Target: DUF1257 domain-containing protein from an unclassified Synechococcus

Target sequence: MSHLSILPTALDDPERLQVVLQEQGYKVTRRTILFTLGSGHIPVEVLASKGSIRFGWRQLPGQQCLDLVTDLGHDAAHPFYQQLLSQIIRRYALHQAMTSIPGLQDQGYTVEAPQDFAVSR

Starting binder: MSSSSSFDSLTLTVRRRGRGSVTRADLDRFVDEAEEFLRSLENILGPDEVRRLFQNLVRAFERALQ

Backbone model:
Amino acid sequence: MSHLSILPTALDDPERLQVVLQEQGYKVTRRTILFTLGSGHIPVEVLASKGSIRFGWRQLPGQQCLDLVTDLGHDAAHPFYQQLLSQIIRRYALHQAMTSIPGLQDQGYTVEAPQDFAVSR
Amino acid sequence: MSSSSSFDSLTLTVRRRGRGSVTRADLDRFVDEAEEFLRSLENILGPDEVRRLFQNLVRAFERALQ
């Protein structure tokens, strides 16, 4: 019985994703294999692990955005895992905003966010 | 029980490198440049969260105008 879940996302920058995940305490491995209980092996561009939690992101050839890959099956809809994913997504969006707005990068400003925003409840 | 992971609780800090303070012209320029780039985040966040993130950045500039 497979618990594999693959869902499209709007995330398209694995380097930003890695930085965000590391800031949140995940161990990140790039270009590796996510092993599943019954479905074999899924190549992923980013694998994040913390304790028993594993999130993978796969980028298929020619695909701009990453697919979220988890070995959680129907448990992926559980509020606990959705909160973790929402924290990752919000921190990713904040990082993109702080690093991609030309006026912030080129005009001598420093923008800082609280260290604990990514773990907000 | 709190479940706050929204930008409502986010406090950002802006400061100018090598200078004393942020000016009104700096804030106006940021507002002009930021809104269109923040709309690119609507693929990642809902429109309400994008608006709140933008407001947090504007408030950070306003606090730094001193």

All structures and outcomes here are computed predictions, and none has been checked by experiment.

## Step 1

Problem: Binder Phe7 rests on target Arg90 and Phe117, Phe30 on target Ile101 and Leu104, and Leu38 on target Ile101; Ser2 has no steady contact. Hypothetically, would Ser2 to Val, Phe7 to Leu, Phe30 to Asn and Leu38 to Met make binding worse or better?

Solution: Worse, by prediction, and the variant cannot be placed reliably. Shrinking two aromatic side chains may leave hydrophobic target surface uncovered. The starting binder remains the reference, meaning the best design so far.

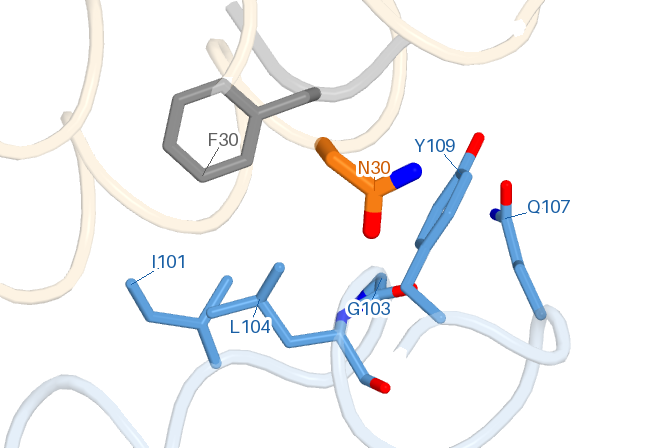
Phe30 to Asn, overlaid on the reference near target Ile101 and Leu104, with the old side chain gray, the new one orange and target residues blue. Each close-up shows one of several predicted models, with close polar atoms joined by dashes; the description keeps to bonds found in a majority of the models.

## Step 2

Problem: Binder Ser6 grazes target Arg90 and Phe117, Phe7 packs against both, Phe37 meets target Ile101, and Val50 has no steady contact. What happens to affinity with Ser6 to Ala, Phe7 to Trp, Phe37 to Leu and Val50 to Gly?

Solution: Predicted affinity rises sharply, and this becomes the reference. Trp7 additionally reaches target Leu94 and Val119, while Leu37 lies against target Gln96 and Ala97. Binder Ser40 gains a hydrogen bond to target Gln96, though Ser5 loses its bonds to target Arg90. The broader ring and a closer fit along the target helix may both contribute.

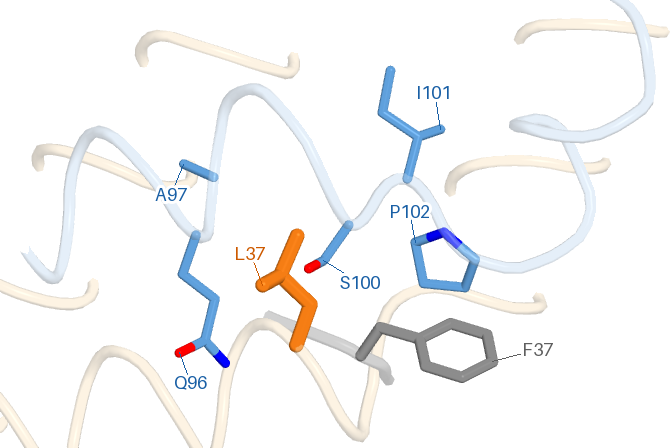
Phe37 to Leu beside target Gln96, Ala97 and Ile101.

## Step 3

Problem: Binder Leu10 leans on target Phe117, and Val14 brushes the target strand from Tyr109 to Val111. Is the variant with Leu10 to Lys and Val14 to Thr a stronger binder?

Solution: No, it is predicted to be much weaker, with no dependable pose, and is dropped. Both edits put polar groups beside nonpolar target side chains, where shedding water is probably costly.

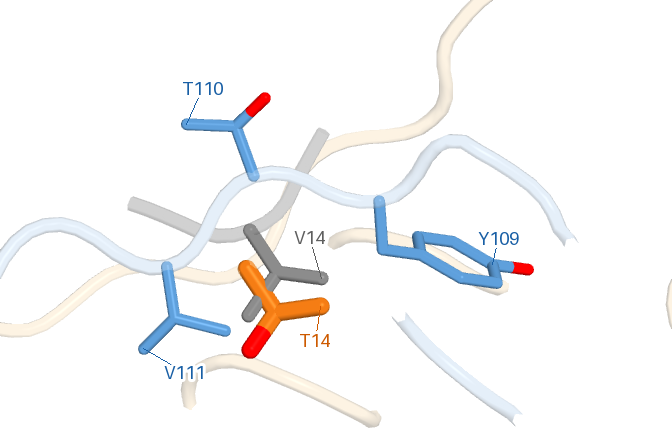
Val14 to Thr beside target Tyr109, Thr110 and Val111.

## Step 4

Problem: Binder Leu10 contacts target Phe117, Ala34 skims target Pro102, Ile44 sits on target Leu11 and Tyr92, and Glu49 forms a salt bridge with target Arg90. Should I expect Leu10 to Phe, Ala34 to Lys, Ile44 to Val and Glu49 to Arg to boost binding?

Solution: No, expect a steep decline, so the reference stays. The modelled placement is uncertain. Reversing the charge opposite target Arg90 could turn attraction into repulsion, though the other edits may share the blame.

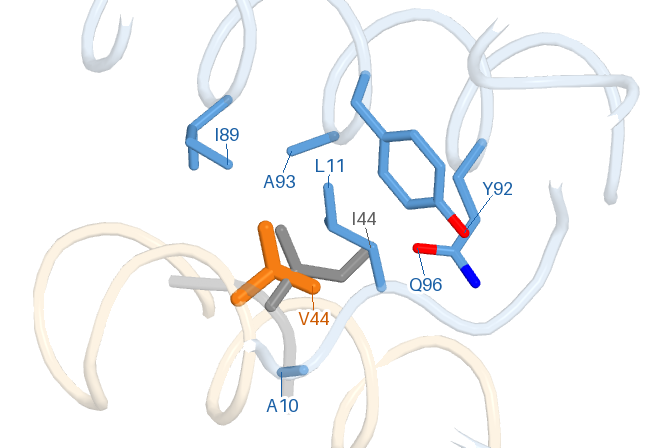
Ile44 to Val near target Leu11 and Tyr92.

## Step 5

Problem: Binder Ser4 has no steady contact, Thr11 grazes target Glu112 and Pro114, Phe30 covers target Ile101 and Leu104, and Leu53 fits against target Ala93, Leu94 and Ala97. Do Ser4 to Trp, Thr11 to Val, Phe30 to Val and Leu53 to Phe bring stronger binding than the reference?

Solution: No, predicted binding weakens greatly, and the edits are discarded. No trustworthy pose emerges. Valine may leave a gap at position 30, and phenylalanine may crowd the target helix at position 53.

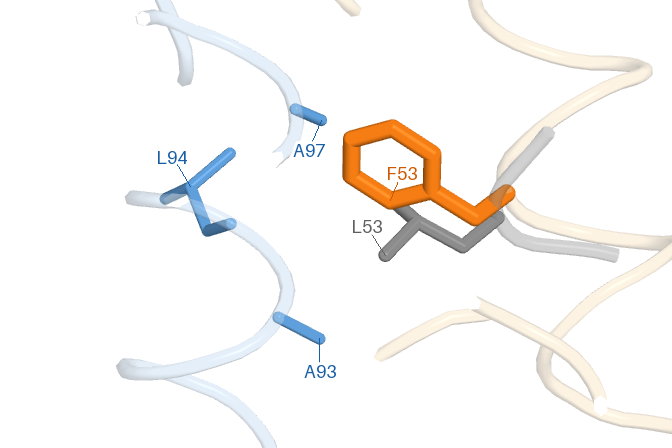
Leu53 to Phe facing target Ala93, Leu94 and Ala97.

## Step 6

Problem: Binder Trp7 spans target Arg90, Leu94, Phe117 and Val119, Val14 lightly touches the target strand, and Arg17 shares a backbone hydrogen bond with target Gly108. Would Trp7 to Phe, Val14 to Arg and Arg17 to Ser make binding worse or better?

Solution: Far worse in the prediction, so the reference holds. Phe7 keeps only target Arg90 and Phe117, Arg14 lies on target Tyr109, and Ser17 loses contact. The binder strand slips by two residues: Thr11 and Thr13 now pair with target Glu112 and Thr110, replacing Thr13 and Arg15. Both this slip and the smaller ring plausibly hurt.

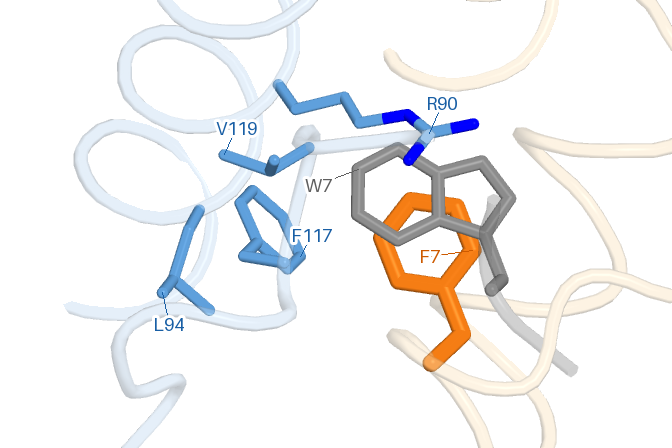
Trp7 to Phe among target Arg90, Leu94, Phe117 and Val119.

## Step 7

Problem: Binder Ser5 has no steady contact, Ala6 just reaches target Arg90, Phe117 and Val119, and Ala34 skims target Pro102. How does affinity respond to Ser5 to Glu, Ala6 to Met and Ala34 to Ser?

Solution: Predicted affinity rises, and all three edits enter the reference. Met6 packs against target Arg90 and Phe117, while Glu5 and Ser34 add no contacts. Binder Ser3 gains a hydrogen bond to target Arg90, though Trp7 loses target Leu94. Methionine's long, flexible chain probably fills space that alanine leaves empty, but its effect is not isolated.

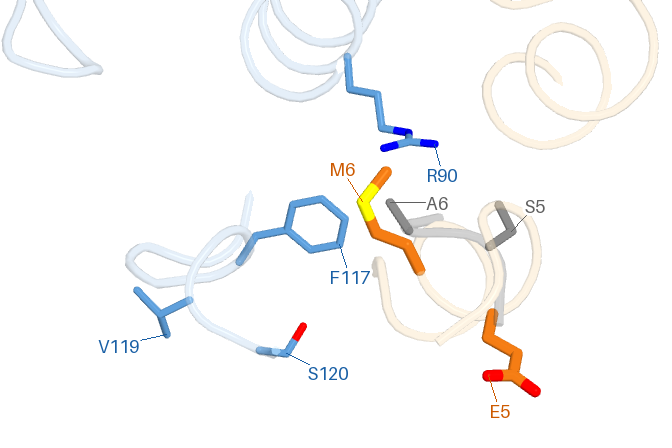
Ala6 to Met and Ser5 to Glu near target Arg90, Phe117 and Val119.

## Step 8

Problem: Binder Ser40 hydrogen-bonds to target Gln96, and Leu53 nestles against target Ala93, Leu94 and Ala97. Is the variant with Ser40 to Asn and Leu53 to Phe a stronger binder?

Solution: No, it is computed to be far weaker and is set aside, its pose unresolved. Phe53 again accompanies a loss, suggesting limited room against the target helix, although the longer Asn40 could also upset the hydrogen bond.

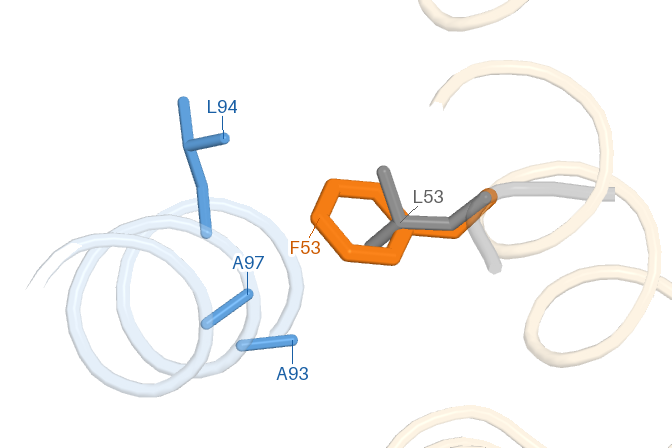
Leu53 to Phe against target Ala93, Leu94 and Ala97.

## Step 9

Problem: Binder Met1 grazes target Ser120 and Arg121, Val14 brushes the target strand, and Arg17 packs and pairs with target Gly108. Should I expect a boost from Met1 to Gln, Val14 to Leu and Arg17 to Val?

Solution: No, expect a large decline, leaving the reference unchanged. With no convincing pose, contacts cannot explain it. Leu14 and Val17 might disturb the shape needed for strand pairing.

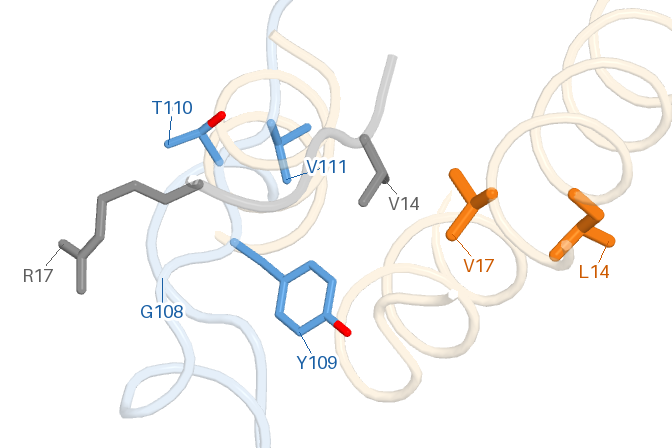
Val14 to Leu and Arg17 to Val, overlaid on the reference along target Gly108 to Val111.

## Step 10

Problem: Binder Thr11 lightly touches target Glu112 and Pro114, and Phe61 rests on target Ile101 and Leu104. Do Thr11 to Glu and Phe61 to Trp bring stronger binding than the reference?

Solution: Yes, stronger binding is predicted, and both edits are kept. Trp61 extends to target Tyr109, while Glu11 stays peripheral. Binder Arg16 gains a hydrogen bond to the backbone of target Gln107, and Trp7 regains target Leu94, though Phe30 leaves target Ile101. The larger ring, bridging three hydrophobic side chains, is the likelier contributor.

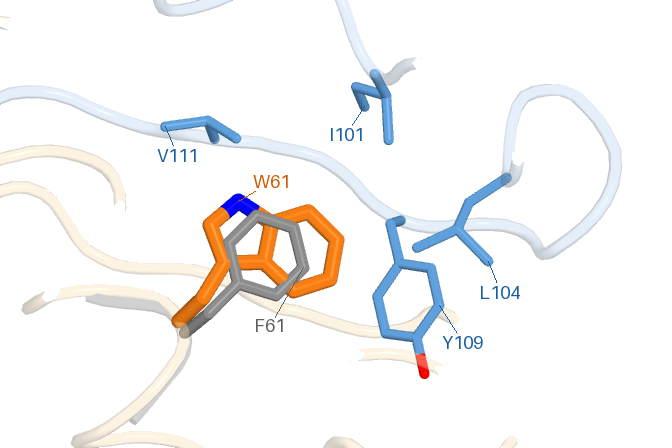
Phe61 to Trp beside target Ile101, Leu104 and Tyr109.

## Step 11

Problem: Binder Arg16 hydrogen-bonds to target Gln107 and Tyr109 and lies against that tyrosine, while Leu57 contacts target Ala97. Would Arg16 to Ile and Leu57 to Ile make binding worse or better?

Solution: Much worse, by prediction, so neither is kept. Ile16 still meets target Tyr109, but its side chain cannot form hydrogen bonds, a likely cost. Ile57 trades target Ala97 for Val111, which may also matter.

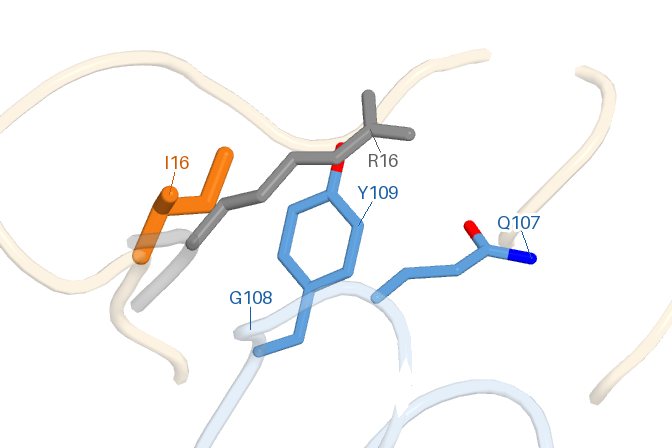
Arg16 to Ile near target Gln107, Gly108 and Tyr109.

## Step 12

Problem: Binder Glu11 skims target Glu112 and Pro114, and Leu12 sits among target Met98, Val111 and Ala113. Binder Arg16 bonds to target Gln107 and Tyr109, and Glu33 lies on target Pro102 and Gly103. What happens to affinity with Glu11 to Gln, Leu12 to Ser, Arg16 to Lys and Glu33 to Gln?

Solution: Predicted affinity falls steeply, no reliable pose is found, and the reference stands. Serine probably leaves a hydrophobic hollow unfilled, and lysine keeps arginine's charge without its spread of hydrogen-bond donors.

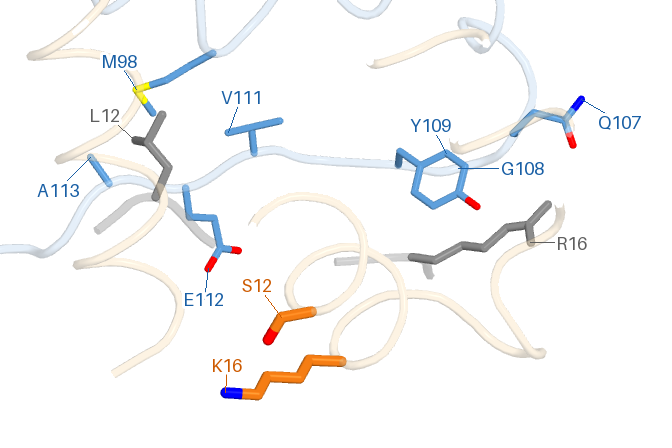
Leu12 to Ser and Arg16 to Lys, overlaid on the reference near target Met98, Gln107, Tyr109 and Val111.

## Step 13

Problem: Binder Leu10 contacts target Phe117, Leu12 meets target Met98, Val111 and Ala113, and Phe30 now rests on target Pro102. Is the variant with Leu10 to Asp, Leu12 to Asp and Phe30 to Ile a stronger binder?

Solution: No, it is predicted to be far weaker, with its position in doubt, and is not retained. Burying two carboxylates against a nonpolar surface is probably expensive, particularly with target Glu112 and Asp116 nearby.

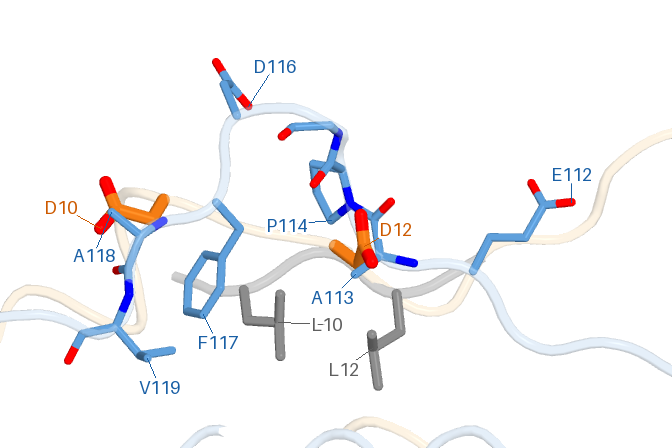
Leu10 to Asp and Leu12 to Asp, overlaid on the reference along target Glu112 to Val119.

## Step 14

Problem: Binder Met6 now packs against target Arg90, Phe117 and Val119, while Asn43 grazes target Ala10. Should I expect Met6 to Phe and Asn43 to Leu to boost binding?

Solution: No, expect a decline, so the reference is unchanged. Phe6 misses target Val119, and Leu43 adds no contact. Binder Trp7 loses target Leu94, and Arg16 its bonds to target Gln107. A rigid ring may fit this spot less well than methionine.

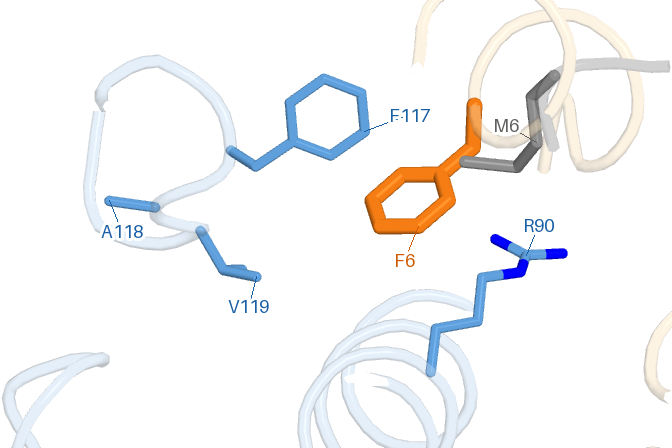
Met6 to Phe beside target Arg90, Phe117 and Val119.

## Step 15

Problem: Binder Phe30 contacts target Pro102, Glu33 lies on target Pro102 and Gly103, and Glu49 pairs with target Arg90. Do Phe30 to Trp, Glu33 to Ile and Glu49 to Gln bring stronger binding than the reference?

Solution: No, predicted binding weakens greatly, and the edits are dropped. Trp30 moves to target Leu104, Ile33 keeps only target Pro102, and neutral Gln49 scarcely reaches target Arg90. The lost salt bridge is a plausible cause, alongside altered packing on the target loop.

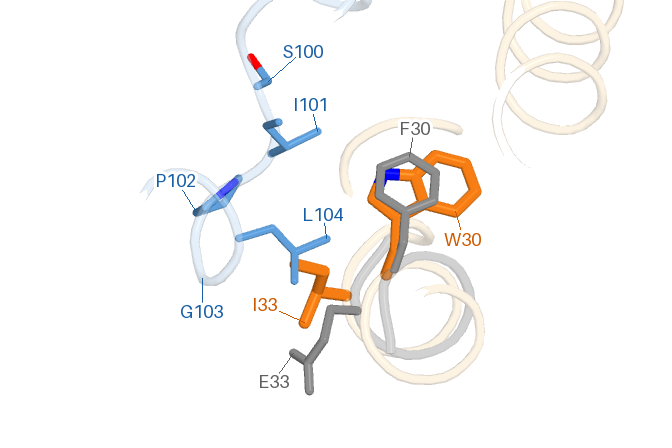
Phe30 to Trp and Glu33 to Ile along target Ser100 to Leu104.

## Step 16

Problem: Binder Val14 brushes target Tyr109 to Val111, and Leu53 fits against target Ala93, Leu94 and Ala97. Would Val14 to Ile and Leu53 to Met make binding worse or better?

Solution: Far worse in the prediction, so the reference stays. Ile14 packs against target Val111 and Met53 keeps leucine's partners, so these contacts do not explain the loss. Extra length might nudge the binder, since Trp7 loses target Leu94 and Arg16 its bond to the backbone of target Gln107.

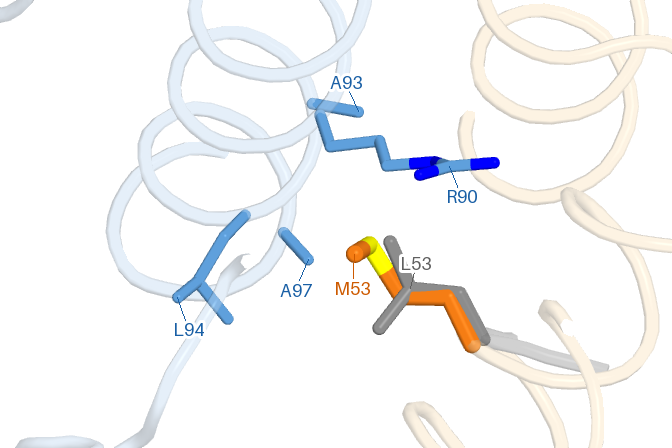
Leu53 to Met facing target Ala93, Leu94 and Ala97.

## Step 17

Problem: Binder Trp7 covers target Arg90, Leu94, Phe117 and Val119, and Trp61 covers target Ile101, Leu104 and Tyr109. What happens to affinity with Trp7 to Phe and Trp61 to Phe?

Solution: Predicted affinity falls sharply, and the reference is retained. Phe7 holds only target Arg90, Phe61 loses target Tyr109, and binder Arg16 loses its bonds to target Gln107. Tryptophan's breadth therefore seems to matter at one or both positions.

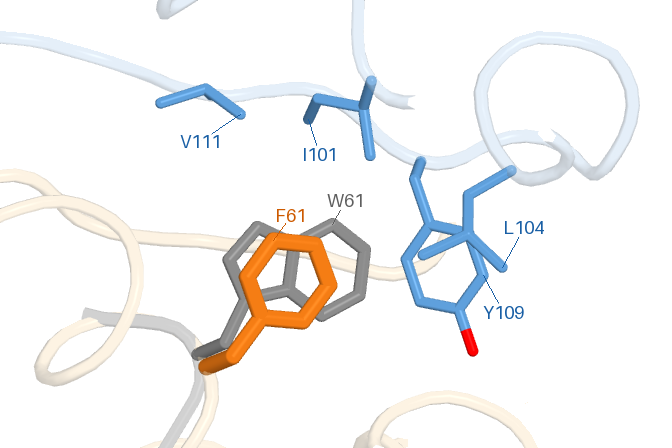
Trp61 to Phe beside target Ile101, Leu104 and Tyr109.

## What this target wants

The best design carries the edits of steps 2, 7 and 10, has a confidently modelled interface, and is predicted to bind far better than the start.

Final binder: MSSSEMWDSLELTVRRRGRGSVTRADLDRFVDESEELLRSLENILGPDEGRRLFQNLVRAWERALQ

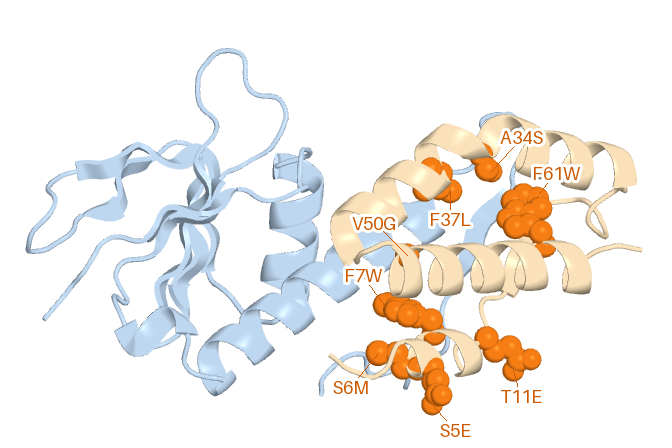
The final complex, with the target pale blue, the binder pale orange and side chains that differ from the start as orange spheres.

The predictions favor broad hydrophobic cover at two patches: binder Trp7 and flexible Met6 around target Arg90, Phe117 and Val119, and binder Trp61 across target Ile101, Leu104 and Tyr109. Along the target helix they favor aliphatic side chains, with leucines at binder positions 37, 41, 45, 53 and 57. Binder Leu10 and Leu12 cover target Phe117 and the Met98 and Val111 surface, and Phe30 meets the target loop at Pro102.

The favored polar contacts are backbone pairing of binder Thr13, Arg15 and Arg17 with target Glu112, Thr110 and Gly108, hydrogen bonds from binder Arg16 to target Gln107 and Tyr109, and a salt bridge between binder Glu49 and target Arg90.

The predictions discourage polar or charged side chains at binder positions 10 and 12, smaller rings at 7 and 61, loss of the negative charge at 49, and the replacements tried for Val14, Arg16, Phe30 and Leu53. Every step combines edits, so these preferences for single positions remain inferences.